User: The target is the bacterial transcription factor DksA: MSRASLSLLDLAGVKPYQMKKDEEYMNEEQILHFRKILNAWHEQIVEEASRTVAHMQDEVTNFPDPADRATQEEEFSLELRNRDRERKLMKKIEATLKKLDTDDFGYCDCCGEEIGIRRLEARPTADLCIDCKTLAEIREKQVAG
The starting antibody Fv is: VH: QVQLVQSGAEVKKPGASVKVSCKASGYNFTSAYLHWVRQAPGQGLEWIGKIRPNKSKTHFNQKFEDRATLTVDRSTSTVYMELSSLRSEDTAVYYCAKISPYALDYWGQGTTVTVSS VL: DIQMTQSPSSLSASVGDRVTITCRTSGNIDGWLAWYQQKPGKAPKLLIYNADTLADAVPSRFSGSGSGTDYTLTISSLQPEDFATYYCQHADKHTLTFGGGTKVEIK

Structure prediction before any mutation:
């Protein structure tokens, strides 16, 4: 279990899921487990986005000097990129929450294989199994390289 | 070893239905999509739809959505494709195929369905 | 939905010839393309997946290349057993699409 997955579990107030013998994959208990994780994560991102806006507003009003403004503009450019990342993550969490309602959560979009409970606890928005993700990463490296 | 074995040839009248079986072995049947593809005489390959046996999740080519039905029997690891309201243009060889990362790597032997009056 | 256009629709070639078949897509598919060989009366056989990766037991005379919307299957030295129809294919999470096919005939 990664440190990131423990952080999400702690955020949601849940323990790592314990599979029972012969338990069906993505049954009601498992779906509830991941709904708690995704809801807690969504709420955190919404709150973090609100703090970013408030911080930017306070900083702009406190620095009328041109040299301080240049430093502040550099900091705001970084904060705007962070806000964009938060917005994209929030949309992905929302899409994943919809998957929980349609029997699509936890299965690879490519081949239909189980993604796995441990992997989903670390990355609840994962949409590919490890084999398909590996091929996607190889293709991305070939295009980028 | 992955193996897909299909039911035998069918001859049907227009307006009838046909149900083709595909028995799978050699992989985790319940968690992988099985696809159906057809090929009319002298024509190309045409995708019909797919089913993930776990929770019987289906997706269809829009062309077949209102006439095709996919079902599973987990106890026999068998998928069934039923096509209703048959027409002469439904005469084709019907294949089941297993997907692997975005490619159909194992195919059944094909089932010839002939629709004639 | 992604539309797939293969060209040519047919070609005649001699044993030993280099054969090139093209598949063009209506939108960027990022290399998620496969090639199949089909002989008369037989099921299709996977040749290439991920645009350029040979499937198991496929002879090295077959190769795939391309990116974006343009993809190519090449047979470097045509053999008697290579006379067949070839199909490209793309899939996303909901749908799967084949190209129209290219029939390779012996001259």
């Amino acid at each position: 279990m990664s440190r990131a997955s423990l952080s999400l579990l702690d955020l949601a107030g849940v323990k790592p899921y314990q599979m029972k013998k012969d338990e069906e994959y993505m049954n009601e208990e498992q779906i509830l487990h991941f709904r708690k994780i995704l809801n807690a994560w969504h709420e955190q991102i919404v709150e973090e986005a609100s703090r970013t806006v408030a911080h930017m507003q306070d900083e702009v009003t406190n620095f009328p000097d041109p040299a301080d403004r240049a430093t502040q503009e550099e900091e705001f450019s970084l904060e705007l990129r962070n806000r964009d990342r938060e917005r994209k993550l929030m949309k992905k969490i929302e899409a994943t929450l919809k998957k929980l309602d349609t029997d699509d959560f936890g299965y690879c979009d490519c081949c239909g294989e189980e993604i796995g409970i441990r992997r989903l606890e670390a990355r609840p928005t994962a949409d590919l199994c490890i084999d398909c993700k590996t091929l996607a990463e190889i293709r991305e490296k070939q295009v980028a390289g | 070893q992955v193996q897909l074995v299909q039911s035998g040839a069918e001859v049907k009248k227009p307006g009838a239905s046909v149900k083709v079986s595909c028995k799978a072995s050699g992989y985790n049947f319940t968690s992988a999509y099985l696809h159906w593809v057809r090929q009319a005489p002298g024509q190309g390959l045409e995708w019909i739809g797919k089913i993930r046996p776990n929770k019987s999740k289906t997706h269809f080519n829009q062309k077949f959505e209102d006439r095709a039905t996919l079902t599973v029997d987990r106890s026999t690891s068998t998928v069934y494709m039923e096509l209703s309201s048959l027409r002469s243009e439904d005469t084709a060889v019907y294949y089941c195929a297993k997907i692997s990362p975005y490619a159909l790597d194992y195919w059944g032997q094909g089932t010839t369905v002939t629709v004639s009056s | 939905d992604i539309q797939m256009t293969q060209s040519p629709s047919s070609l005649s070639a001699s044993v030993g010839d280099r054969v090139t078949i093209t598949c063009r897509t209506s939108g960027n598919i990022d290399g998620w393309l496969a090639w199949y060989q089909q002989k008369p009366g037989k099921a299709p056989k996977l040749l290439i997946y991920n645009a350029d990766t040979l499937a198991d037991a496929v002879p090295s005379r077959f190769s795939g290349s391309g990116s974006g919307t343009d993809y190519t299957l090449t047979i470097s030295s045509l053999q008697p057993e290579d006379f067949a129809t070839y199909y490209c294919q793309h899939a996303d999470k909901h749908t799967l699409t084949f190209g129209g096919g290219t029939k390779v005939e012996i001259k």
Where do they meet?

Advisor: Numbering is sequential along each chain; antibody residues carry VH or VL, and unlabelled residues are DksA's. VH covers an acidic, cysteine-bearing loop from Asp103 to Glu114, while VL mainly meets a helix carrying Leu135 and Arg139. All structures and binding changes here are computed, and none has been checked experimentally.

User: What does VH Tyr102His + VL Asn50Glu + VL Lys93Leu do?

Advisor: The original residues touch Cys110, Arg139 and Asp109, respectively. The modelled interaction gets much weaker. No reliable pose emerges, so the cause is unclear.

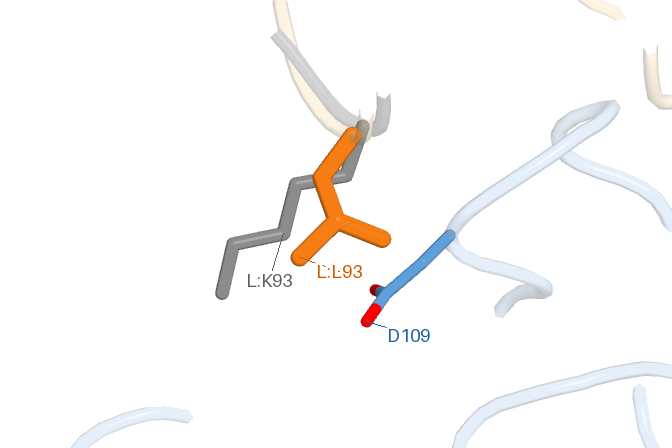
VL Lys93Leu overlaid on the earlier pose near Asp109, with the old side chain gray, the new orange and target residues blue. Here and below, any dashes link polar atoms that lie close in one sampled model; the discussion ignores those that don't recur across predictions.

User: And VH Lys55Glu + VH Tyr102Trp + VL Asn50Val?

Advisor: VH Lys55 forms a salt bridge with Asp103, and the others touch Cys110 and Arg139. The modelled interaction weakens sharply, leaving no dependable pose. Glutamate may be repelled by Asp103.

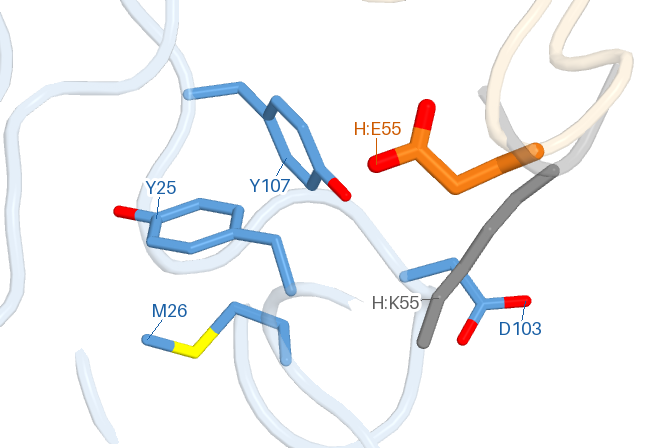
VH Lys55Glu overlaid on the earlier pose near Met26 and Asp103.

User: What about VH Ser31Asn + VH Lys57Arg + VH Pro101Tyr?

Advisor: VH Ser31 hydrogen-bonds to Glu113 and Glu114, VH Lys57 to Thr102 while pairing with Asp104, and VH Pro101 rests on Cys132 and Leu135. The modelled interaction gets stronger, making this the working design.

The asparagine adds packing against Glu114, the arginine keeps the Asp104 salt bridge, and the tyrosine also reaches Asp131. VL Lys93 gains a bridge to Asp104, while those to Asp103 and Glu24 disappear. Larger side chains probably cover more surface, though no single mutation can be credited.

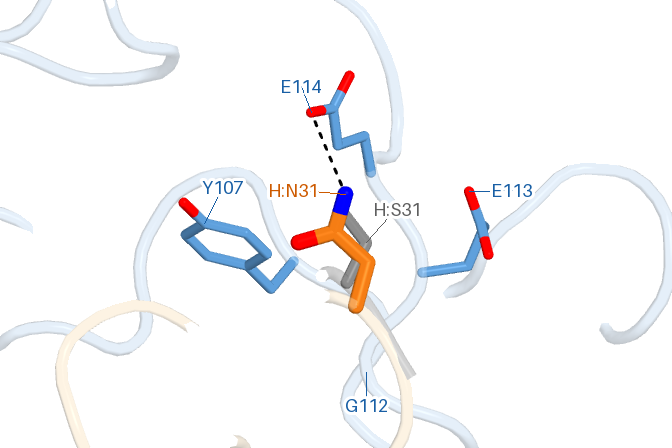
VH Ser31Asn beside Glu113 and Glu114.

User: From there, VH Ile99Leu + VL Thr53Val + VL Lys93Leu?

Advisor: VH Ile99 grazes Cys110 and Cys111, VL Thr53 has no steady partner, and VL Lys93 pairs with Asp104 but sits near the like-charged Lys99. The result is a weaker modelled interaction. VH Leu99 packs against Cys110, VL Val53 brushes Leu135, and VL Leu93 lies against Asp104 and Asp109. A salt bridge and a repulsion both vanish, leaving the cause uncertain.

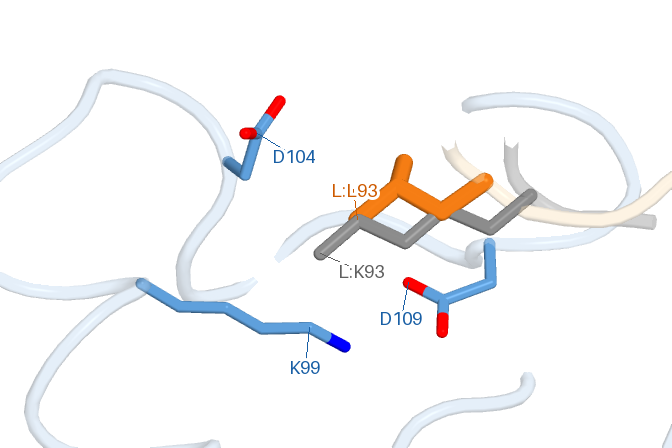
VL Lys93Leu among Lys99, Asp104 and Asp109.

User: How does VH Asn31Arg + VH Tyr33Ile + VH Tyr101Asp fare?

Advisor: These positions touch Glu113 and Glu114, Cys111 and Gly112, and the helix around Cys132, respectively. The modelled interaction becomes far weaker, without a credible pose. Removing two rings and placing aspartate near Asp131 could both contribute.

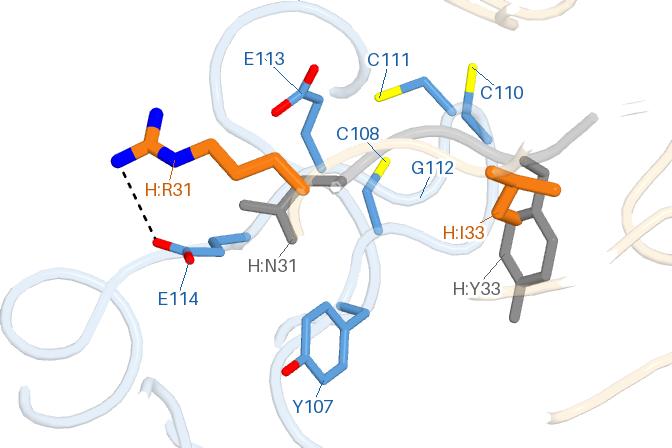
VH Asn31Arg + VH Tyr33Ile near Cys111, Gly112 and Glu114.

User: And VH Ala103Met + VL Thr53Val + VL Lys93Leu?

Advisor: Only VL Lys93 has steady contacts, with Asp104 and Asp109. The modelled interaction gets much weaker. VL Leu93 keeps only Asp109, which VH Tyr102 loses. The methionine finds no partner, so its bulk may disturb the antibody's own loops.

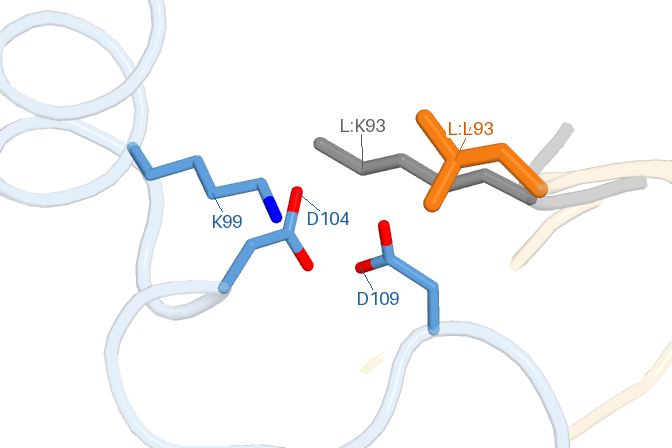
VL Lys93Leu with Lys99, Asp104 and Asp109.

User: What about VL Thr53Val + VL Lys93Leu + VL Thr95Ser?

Advisor: Neither threonine has a steady contact; the lysine pairs with Asp104 near Lys99. The modelled interaction strengthens, and this becomes the working design.

VL Leu93 packs against Asp104 and Asp109, VH Arg57 hydrogen-bonds to Thr102's backbone, and VH Tyr102 reaches Leu128. Relief from Lys99's charge may help, but the same valine and leucine appeared in two weaker designs. The accompanying mutation therefore seems to matter, although VL Ser95 has no steady partner.

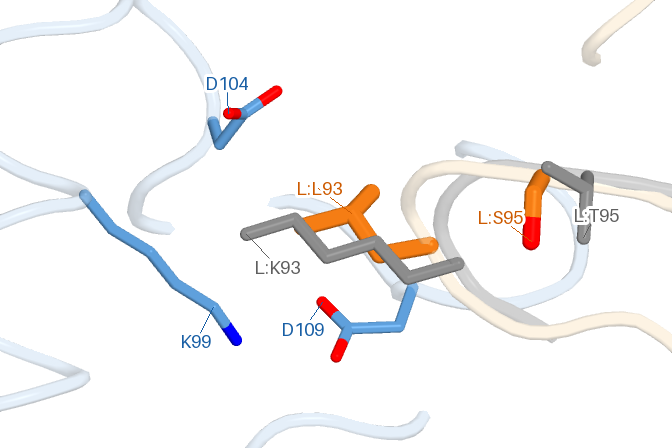
VL Lys93Leu + VL Thr95Ser with Lys99, Asp104 and Asp109.

User: Next, VH Tyr33Ile + VL Gly31Tyr + VL Asn50Glu?

Advisor: VH Tyr33 lies on Cys111 and Gly112, VL Gly31 skims Arg139, and VL Asn50 touches Leu135 and hydrogen-bonds to Arg139. The modelled interaction is far weaker, with no trustworthy pose. Crowding near Arg139 is one possibility.

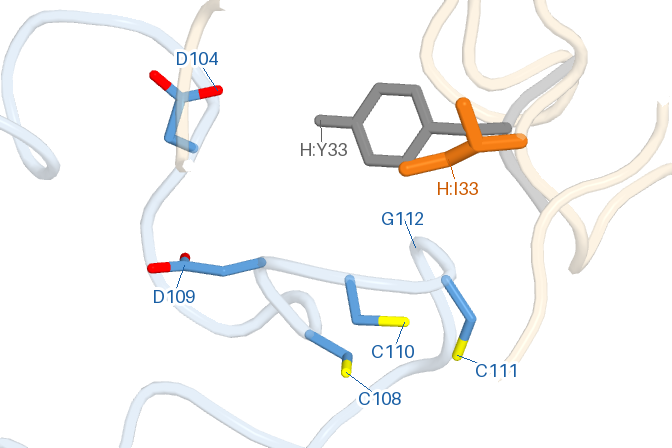
VH Tyr33Ile overlaid on the earlier pose near Cys111 and Gly112.

User: And VH Ile99Leu + VH Ser100Glu + VH Asp105Ile?

Advisor: The first two lightly touch Cys110, and the third has no steady contact. These mutations greatly weaken the modelled interaction. The leucine meets Cys111, the others find no partner, and VH Asn31 loses packing against Glu113. A reshaped CDR-H3 may be responsible.

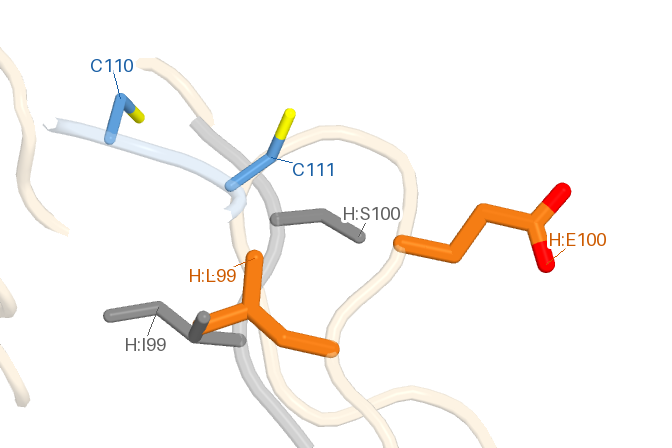
VH Ile99Leu + VH Ser100Glu near Cys110 and Cys111.

User: What does VH Asn31Asp + VH Asn54Leu + VL Leu93Gln do?

Advisor: The asparagines hydrogen-bond to Glu114 and Tyr107, and the leucine touches Asp104 and Asp109. The modelled interaction gets much weaker, and the pose becomes unreliable. Aspartate would plausibly repel the glutamates, and leucine's side chain cannot hydrogen-bond to Tyr107.

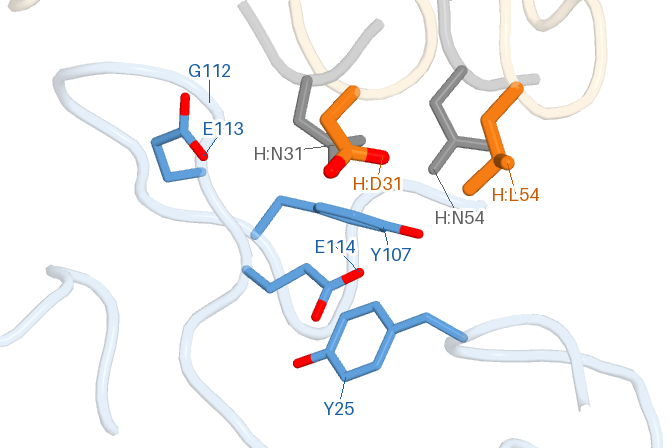
VH Asn31Asp + VH Asn54Leu near Tyr107, Glu113 and Glu114.

User: And VH Asn31Ser + VL Trp32Arg + VL Leu93Lys?

Advisor: VH Asn31 holds Glu113 and Glu114, VL Trp32 covers Leu135 and Ala136, and VL Leu93 touches the two aspartates. The modelled interaction weakens. The serine keeps the hydrogen bonds but loses packing, the arginine makes no steady contact, and the lysine regains Asp104 beside Lys99. Uncovering the hydrophobic helix face probably contributes.

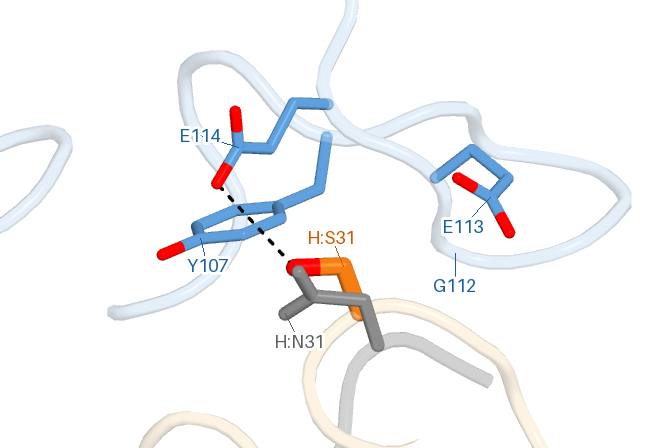
VH Asn31Ser next to Glu113 and Glu114.

User: How about VH Asn31Ser + VH Asn54Ser + VL Leu93Lys?

Advisor: The current partners are Glu113 and Glu114, Tyr107, and Asp104 and Asp109. Again the modelled interaction is weaker. VH Ser54 preserves the Tyr107 contacts, but VH Ser31 loses the Glu114 bond. As in the previous design, the lysine sits near Lys99 and the Thr102 and Leu128 contacts disappear, suggesting that the shared reversions are costly.

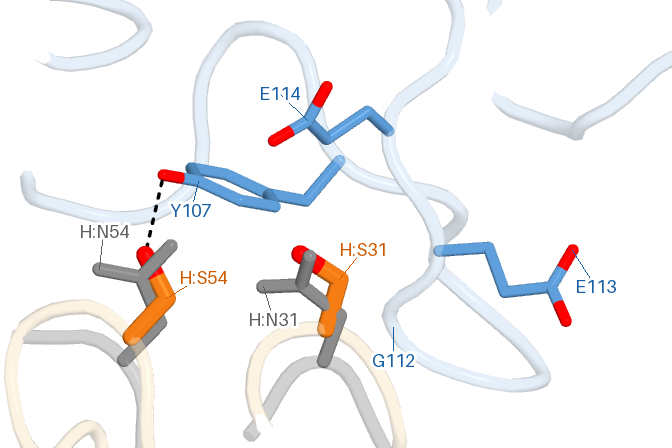
VH Asn31Ser + VH Asn54Ser near Tyr107, Glu113 and Glu114.

User: And VH Arg52Tyr + VL Trp32Tyr + VL Leu93Asn?

Advisor: VH Arg52 hydrogen-bonds to Asp103's backbone and lies against Tyr107 and Gly112; the others touch the helix and the aspartates. The modelled interaction weakens greatly, with no convincing pose. Tyrosine may poorly replace a flexible, positive side chain on this acidic loop.

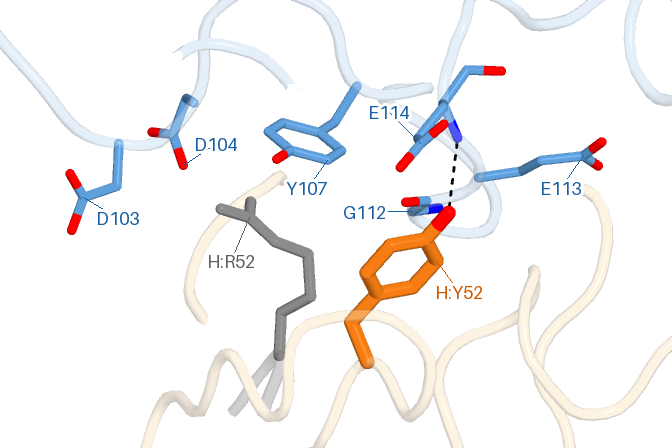
VH Arg52Tyr near Asp103, Tyr107 and Gly112.

User: What about VH Asn31Thr + VH Arg52Tyr + VH Tyr101Met?

Advisor: The first two hold the acidic loop, while VH Tyr101 covers Asp131, Cys132 and Leu135. A much weaker modelled interaction follows, again without a reliable pose. Losing the arginine is a recurring suspect, though it is not isolated.

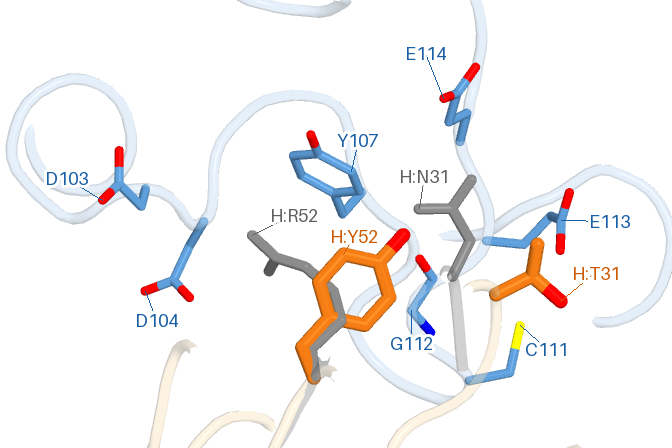
VH Arg52Tyr + VH Asn31Thr overlaid on the earlier pose near Asp103, Tyr107 and Glu114.

User: And VH Arg52Met + VH Asn54Arg + VL Tyr49Asn?

Advisor: Both VH residues touch Tyr107, and VL Tyr49 rests on Leu135. The modelled interaction gets far weaker, and no pose is dependable. Methionine's side chain cannot supply the Asp103 hydrogen bond, and asparagine would likely cover less of Leu135.

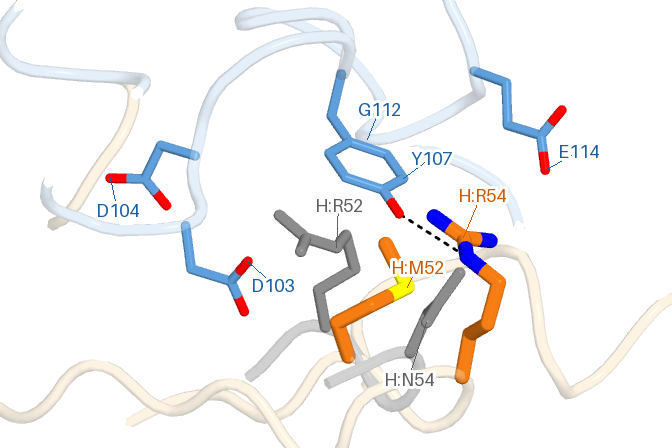
VH Arg52Met + VH Asn54Arg near Asp103 and Tyr107.

User: What does VH Ala32Gly + VH Tyr33Glu + VH Arg57Ser do?

Advisor: VH Ala32 grazes Cys111 and Gly112, VH Tyr33 packs against both and bonds backbone to backbone with Cys111, and VH Arg57 holds Thr102 and Asp104. The modelled interaction stays about the same, so the working design stands. The glutamate keeps only Gly112, and the serine touches Asp103. VH Arg52 takes over the Asp104 salt bridge and hydrogen-bonds to Gly112, which may compensate.

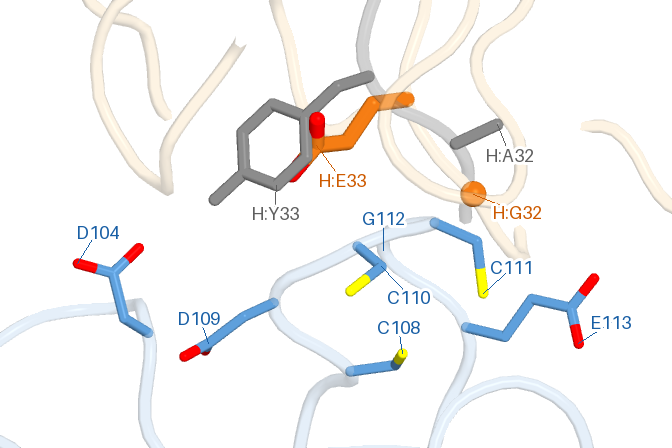
VH Tyr33Glu + VH Ala32Gly near Cys111, Gly112 and Glu113.

User: Which design is best overall?

Advisor: The one carrying VH Ser31Asn + VH Lys57Arg + VH Pro101Tyr + VL Thr53Val + VL Lys93Leu + VL Thr95Ser. Its modelled interaction is much stronger than the starting one, with moderate confidence in the interface.

Its sequence is: VH: QVQLVQSGAEVKKPGASVKVSCKASGYNFTNAYLHWVRQAPGQGLEWIGKIRPNKSRTHFNQKFEDRATLTVDRSTSTVYMELSSLRSEDTAVYYCAKISYYALDYWGQGTTVTVSS VL: DIQMTQSPSSLSASVGDRVTITCRTSGNIDGWLAWYQQKPGKAPKLLIYNADVLADAVPSRFSGSGSGTDYTLTISSLQPEDFATYYCQHADLHSLTFGGGTKVEIK

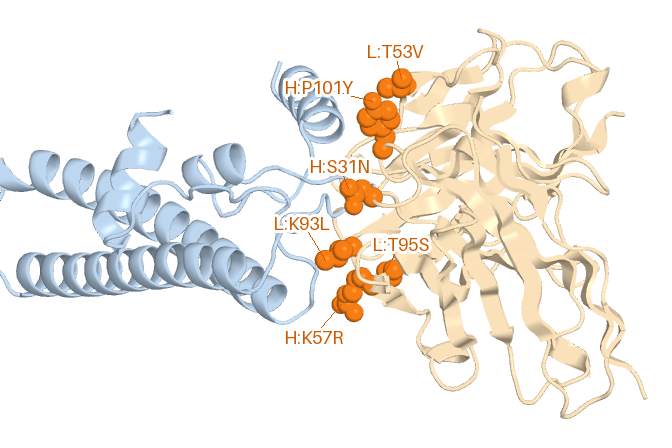
The final complex, with DksA pale blue, the antibody pale orange and mutated side chains as orange spheres.

User: So what does DksA want from a binder?

Advisor: Along the acidic loop, the predictions favor hydrogen-bond donors and positive charge: VH Asn31 at Glu113 and Glu114, VH Asn54 at Tyr107, and VH Arg52, VH Lys55 and VH Arg57 around Asp103 and Asp104. Near Lys99, they lean toward uncharged VL Leu93.

They favor aromatic cover on the cysteines and helix, from VH Tyr101, VH Tyr102, VL Trp32 and VL Tyr49, with VL Asn50 and VL Asp52 meeting Arg139. VH Tyr33 and VH Arg57 appear replaceable in at least one combination.

They disfavor designs that replace VH Arg52 or VL Asn50, put acids at VH 31, 55 or 101, or alter CDR-H3 at VH 99, 100, 103 or 105. Because the mutations always come in groups, each single-position preference remains an inference.